The target is a histidine kinase from Enterobacterales, or possibly a single domain of one. Its binding site is a largely helical surface of nonpolar side chains, with a few polar and charged groups among them.

The target sequence: MSSHIPDDLPVLFAPPLWIEQILHNIVHNAVQAQDDNAAGTAWINLAAQTSDNGISITITDGGPGLSELALQQVFMPFFTTRAAGIGLGMALTETLIQRLNGSINVCNIAGLGGASFTLWLPVHPQEE

The starting design, a 94-residue minibinder: SPPYVRLRLIRLGEDTFDARIYLERDASNEAYLRALEEIADEAYQKMEALAELLQEAEEAGDEEAAEELRRKIRRVAQRALDRFVDELDEAERQ

At the outset, the binder's third helix runs from target P77 and F78, past L92 and L96, to W18 and L17, with the second helix alongside. All structures and binding outcomes here are computed, not measured. Each variant carries substitutions in the binder and is compared with the reference, the best design up to that point.

With P3->I and E92->V on the binder, predicted binding falls far below the reference. Loop residue P3 has no lasting contact, whereas E92, in the third helix, lies against target P15, P16 and L17 and hydrogen-bonds to the L17 backbone. Valine's side chain cannot make that bond, a plausible cost, but the variant cannot be placed reliably and neither substitution is tested alone.

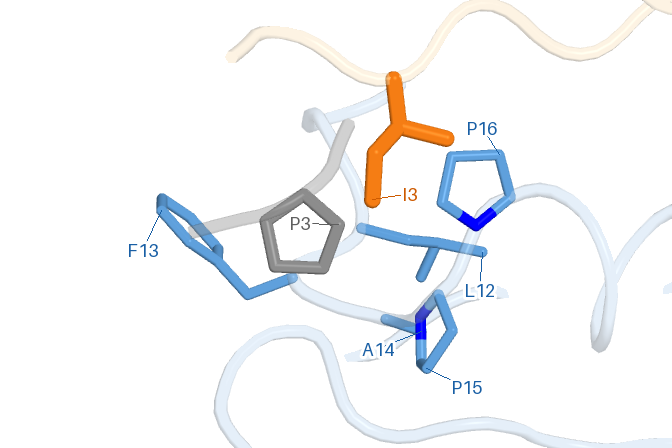
P3->I, overlaid on the earlier pose near target L12 to P16, with the old side chain gray, the new one orange and target residues blue. Only one of the repeated predictions is pictured each time, with dashes for its possible hydrogen bonds; only those that persist from model to model count as bonds in the text.

Looking at L23->G, the predicted verdict is favorable, and this variant becomes the reference. Neither leucine nor glycine at this loop position holds a steady contact. The pose shifts, however, and binder L7 reaches target I5. Glycine's backbone freedom may let the binder settle differently.

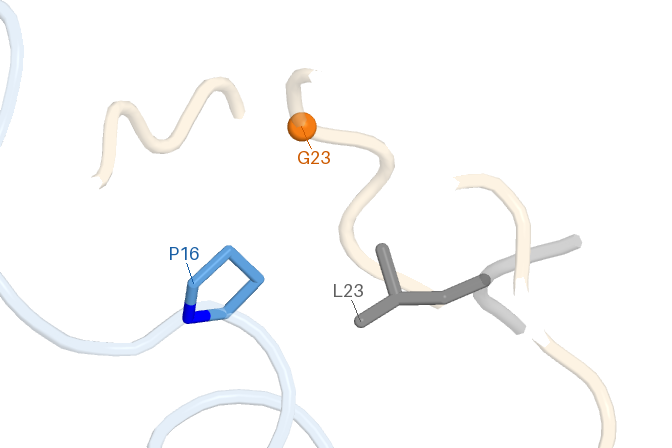
L23->G near target P16, with the old binder overlaid on the new pose.

For T16->G with M47->Y, the computed change in binding is an increase, and both are carried forward. Position 16, in the first helix, goes from no contact to grazing target F13. In the second helix, tyrosine rests on target F78 as methionine does, and binder V76 joins it there, while binder L7 leaves target I5. An aromatic partner may enclose F78 better, though the glycine could also contribute.

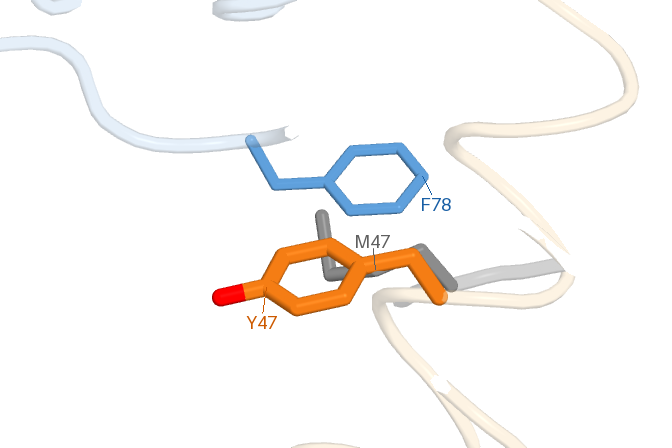
M47->Y beside target F78.

The expected effect on affinity of R25->L with A77->E is severely detrimental. Loop residue R25 only brushes target H24, but A77, in the third helix, fits against target P77 and F78. No dependable pose emerges for the variant. A larger, charged side chain probably suits that nonpolar spot poorly, although the loop substitution may share the blame.

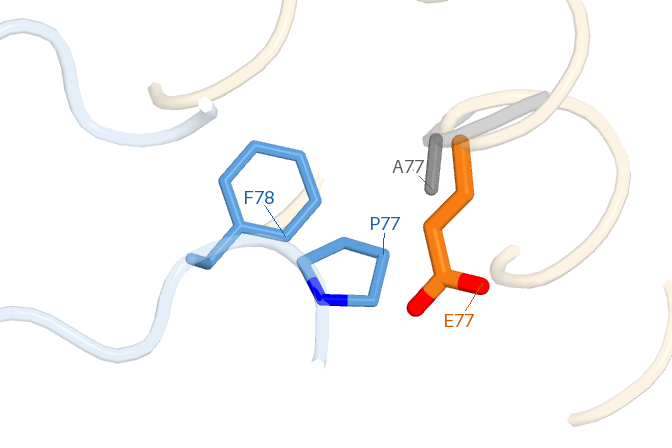
A77->E beside target P77 and F78.

P3->Q and L9->Q on the binder raise predicted binding, giving a new reference. Position 3 gives up a faint contact with target V31. Position 9, on the binder's strand, moves from target I5 to V11 and F13 as the pose shifts. The gain may reflect better seating along the target's own strand more than glutamine's polarity, since no hydrogen bond appears for Q9.

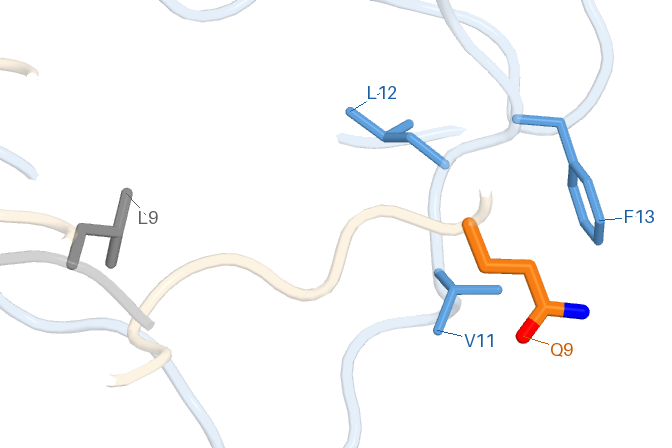
L9->Q near target V11, L12 and F13, with the old binder overlaid on the new pose.

Looking at F17->L, the modelled verdict is neutral, and phenylalanine stays. This first-helix position trades packing on target I5 and L23 for packing on E20, while binder R25 gains a hydrogen bond to target H24. The new contacts may offset those lost with the ring.

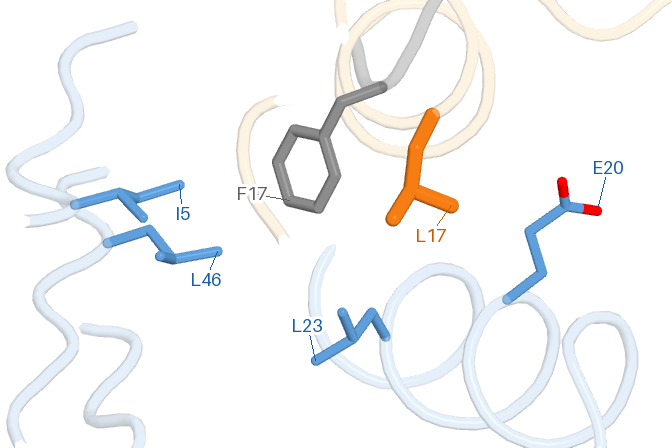
F17->L among target I5, E20, L23 and L46.

For Q3->R, L7->K and Y44->Q together, the computed change in binding is essentially none, and the reference stands. Position 3 remains free of the target. In the loop, K7 keeps leucine's contacts with target A14 and P15 and adds F13; in the second helix, Q44 still meets target I86. The methylene groups of these polar side chains can apparently supply similar packing.

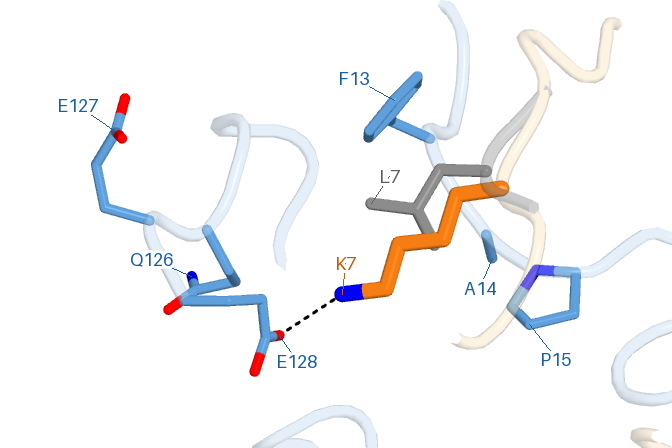
L7->K near target F13, A14, P15 and Q126 to E128.

The predicted effect on affinity of L88->K is strongly detrimental. Binder L88, in the third helix, nestles among target W18, Q21 and L96. Lysine keeps these neighbors and adds a hydrogen bond to Q21. Elsewhere the binder gains contacts with target M1, I5 and H24, while its A43 leaves target F78. The likely lesson is that a hydrogen bond does not repay the cost of drawing a charge out of water into a mostly nonpolar site.

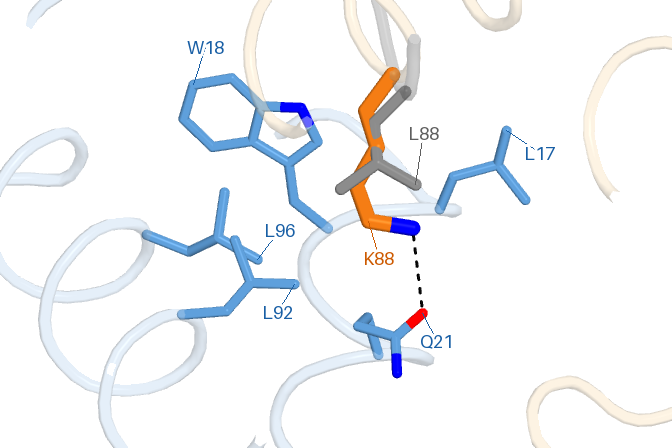
L88->K among target L17, W18, Q21, L92 and L96.

L81->N on the binder sends predicted binding far below the reference. Leucine at this third-helix position covers target A91 and L92. Asparagine instead hydrogen-bonds to target T95, the pose shifts, and binder Y22 meets target H24. Here too, a polar bond seems a poor exchange for hydrophobic packing.

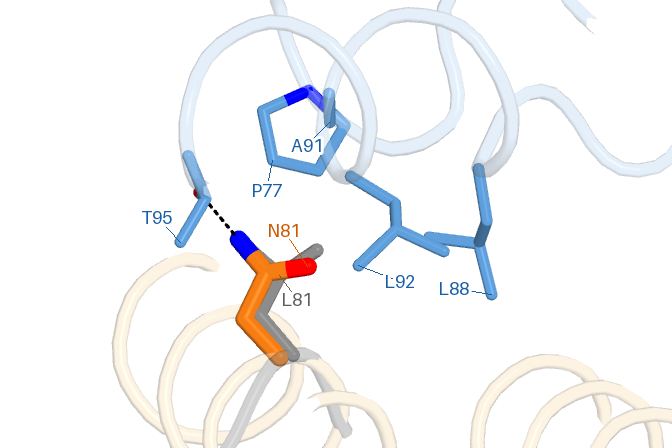
L81->N near target P77, L88, A91, L92 and T95.

Looking at F84->E with L88->A, both in the third helix, the computed verdict is unfavorable. Glutamate keeps phenylalanine's neighbors, target L88 and L92, but presents them with a charge. Alanine retains target W18, adding a backbone hydrogen bond to it, yet no longer reaches Q21 or L96. The salt bridge from binder D82 to target R99 also goes. Either substitution could weaken the nonpolar face.

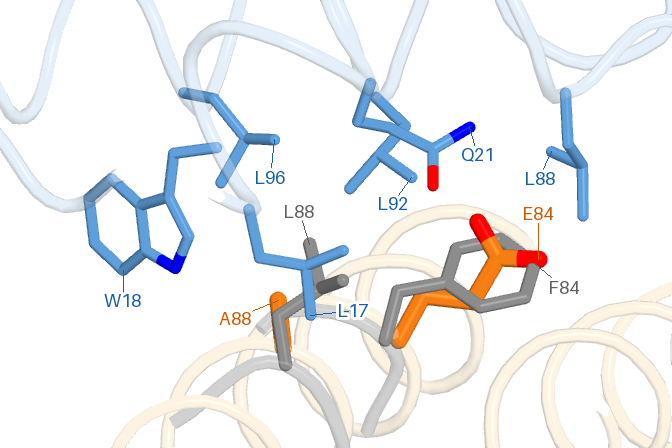
L88->A and F84->E near target W18, Q21, L88, L92 and L96.

For Y44->L with A80->L, the modelled change in binding is a large decrease. Position 44 stays on target I86. Position 80, in the third helix, goes from skimming target L88 to pressing on both it and F78, while binder I73 loses F78. The added bulk may crowd a closely fitted region, though its effect cannot be separated from that of Y44->L.

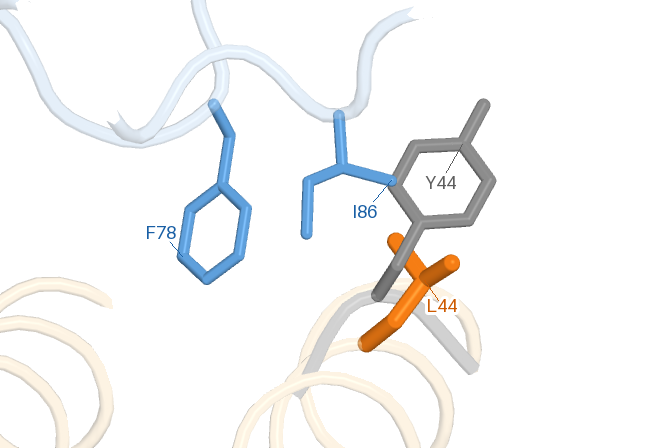
Y44->L beside target F78 and I86.

No effect on affinity is expected from D41->T with Y44->F, and neither is kept. Both lie in the second helix. Threonine, like aspartate, only grazes target I86, and phenylalanine lies against it as tyrosine does. The tyrosine hydroxyl appears dispensable.

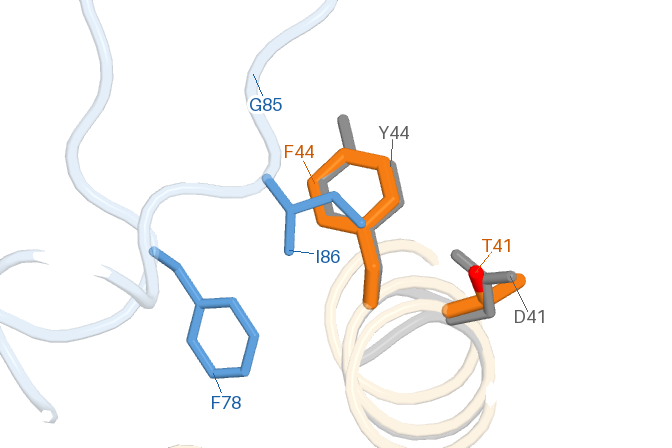
Y44->F and D41->T near target F78, G85 and I86.

Y22->I and R25->K on the binder leave predicted binding level with the reference, which is retained. First-helix position 22 gives up target M1 and V27 for a light touch on E20. Lysine loses arginine's hydrogen bond to target Q21 and its packing on H24. New contacts from binder L7, I10 and L12 to target I5, E20 and M1, respectively, may compensate.

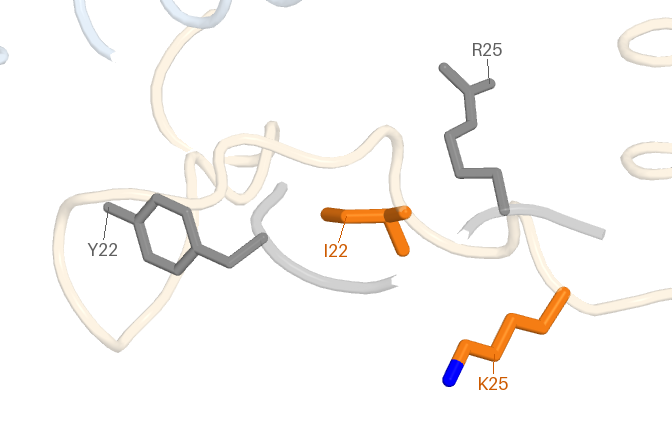
Y22->I and R25->K, with the old binder overlaid on the new pose and no target residue near enough to draw.

Looking at D18->K, R20->M and A31->P, the predicted verdict is favorable, and all three enter the reference. Positions 18 and 31, in the first and second helices, have no steady contact before or after. Position 20 surrenders its salt bridge to target E20, but methionine lies across target I19, E20 and L23. Binder Y4, L7 and E14 also gain target Q126, P125 and I5, respectively. Broader nonpolar packing may outweigh the ion pair, though indirect effects of the other substitutions remain possible.

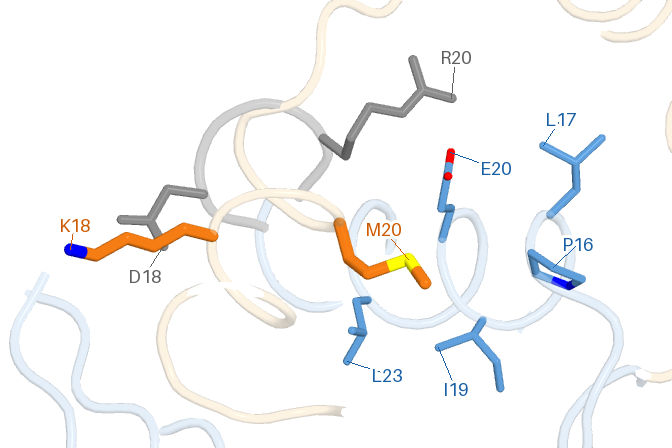
R20->M and D18->K near target P16, L17, I19, E20 and L23.

For L36->V with A40->T, both in the second helix, the computed change in binding is a decrease. Valine loses a marginal contact with target Q21, and threonine settles on target I86, where alanine only skims I86 and L88. These small changes explain little. More may hinge on binder Y4, which loses its packing on target W18 and R99 and its hydrogen bond to the R99 backbone.

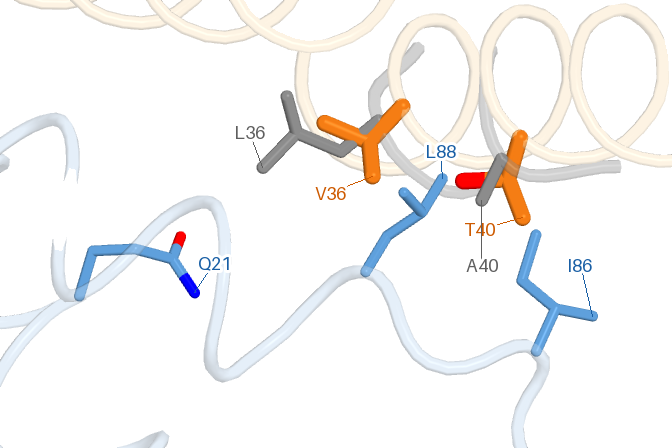
A40->T and L36->V near target Q21, I86 and L88.

The modelled effect on affinity of R8->F with R11->M is detrimental. Strand residue R8 pairs backbone to backbone with target A14 and rests on P16; in a shifted pose, phenylalanine merely brushes target L9 and V11. Loop position 11 loses its slight touch on target V11, and binder Y4 again leaves target W18 and R99. The result suggests that side-chain substitutions can unseat even a backbone pairing.

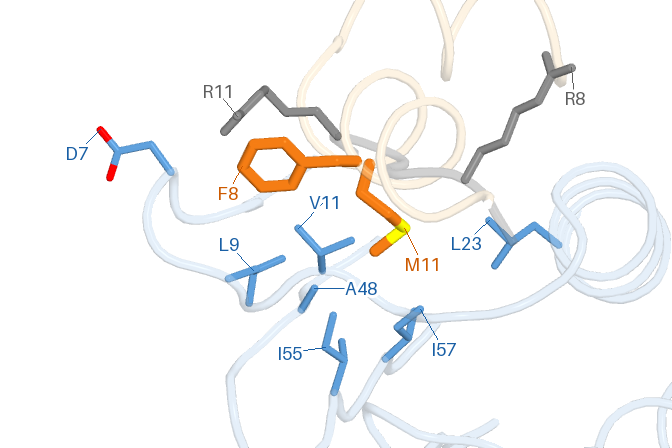
R8->F and R11->M with target residues including D7, L9 and V11, the old binder overlaid on the new pose.

With L7->S, L81->P and E92->L on the binder, predicted binding drops steeply. Serine keeps target A14 but trades P15 and P125 for F13. Proline meets target P77 and A91 but loses L92, and, lacking an amide hydrogen, may distort the third helix. Leucine at position 92 forfeits the hydrogen bond to the target L17 backbone. Any of the three could contribute.

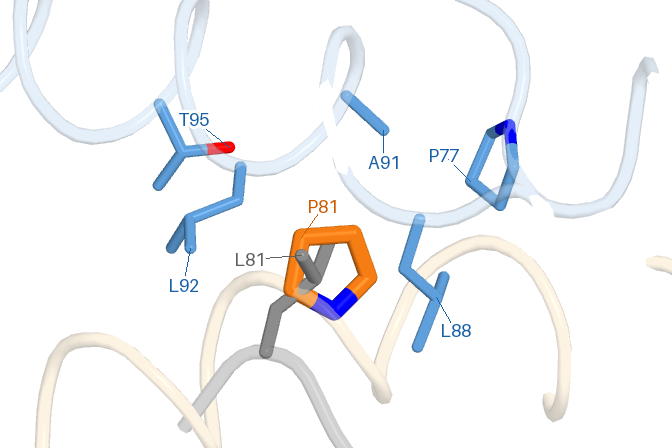
L81->P near target P77, L88, A91, L92 and T95.

Looking at A40->L with V85->Q, the computed verdict is strongly unfavorable. Leucine bears on target L88, which alanine hardly reaches. In the third helix, glutamine adds a hydrogen bond to target R99 but loses valine's contact with W18, and binder Y4 parts from both. Crowding at position 40 and polarity at position 85 are both plausible causes.

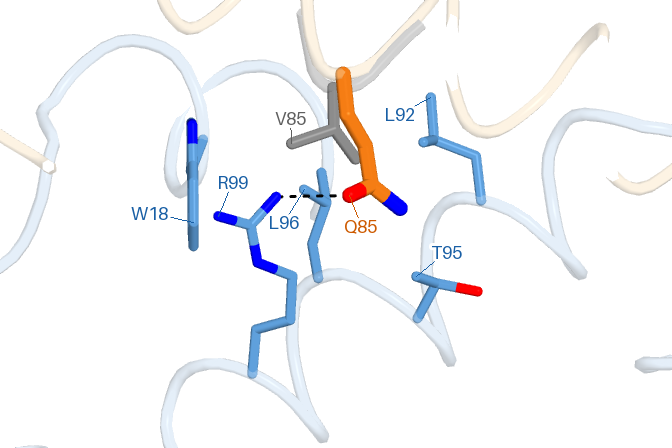
V85->Q among target W18, L92, T95, L96 and R99.

The best design overall carries P3->Q, L9->Q, T16->G, D18->K, R20->M, L23->G, A31->P and M47->Y. It is predicted to bind far better than the start, with a confidently modelled interface.

Its sequence: SPQYVRLRQIRLGEDGFKAMIYGERDASNEPYLRALEEIADEAYQKYEALAELLQEAEEAGDEEAAEELRRKIRRVAQRALDRFVDELDEAERQ

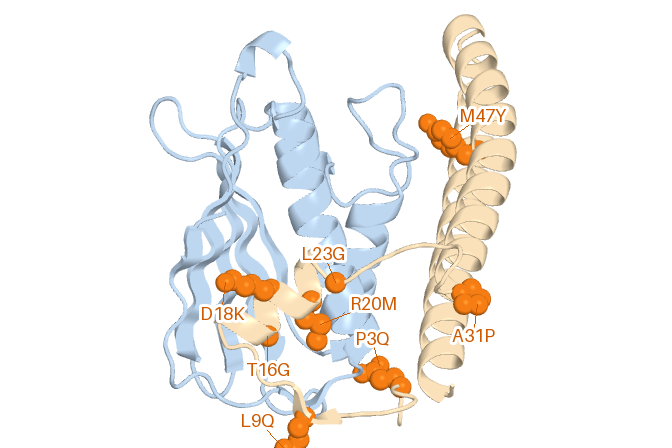
The whole final complex, with the target pale blue, the binder pale orange and side chains that differ from the start as orange spheres.

The predictions favor a binder whose third helix keeps a nonpolar face: L81 on target A91 and L92, F84 on target L88 and L92, and binder V85 and L88 around target W18. The evidence is clearest at positions 81 and 88, each tested alone. Polar groups flank this face, with binder D82 paired to target R99, D89 bonded to target W18, and E92 to the target L17 backbone. Around target F78, the favored arrangement is a tyrosine at binder position 47 and small residues at 77 and 80.

Toward the binder's amino terminus, the predictions favor a flexible glycine at 23, a nonpolar methionine at 20, backbone pairing of R8 and I10 with target A14 and L12, and Y4 seated against target W18 and R99. Binder positions 7, 17 and 44 appear to allow some variety. The predictions weigh against charged or polar side chains in the hydrophobic face, even when they add a hydrogen bond, and, less certainly, against bulk at positions 40 and 80, proline within the third helix, and substitutions that disturb the strand pairing.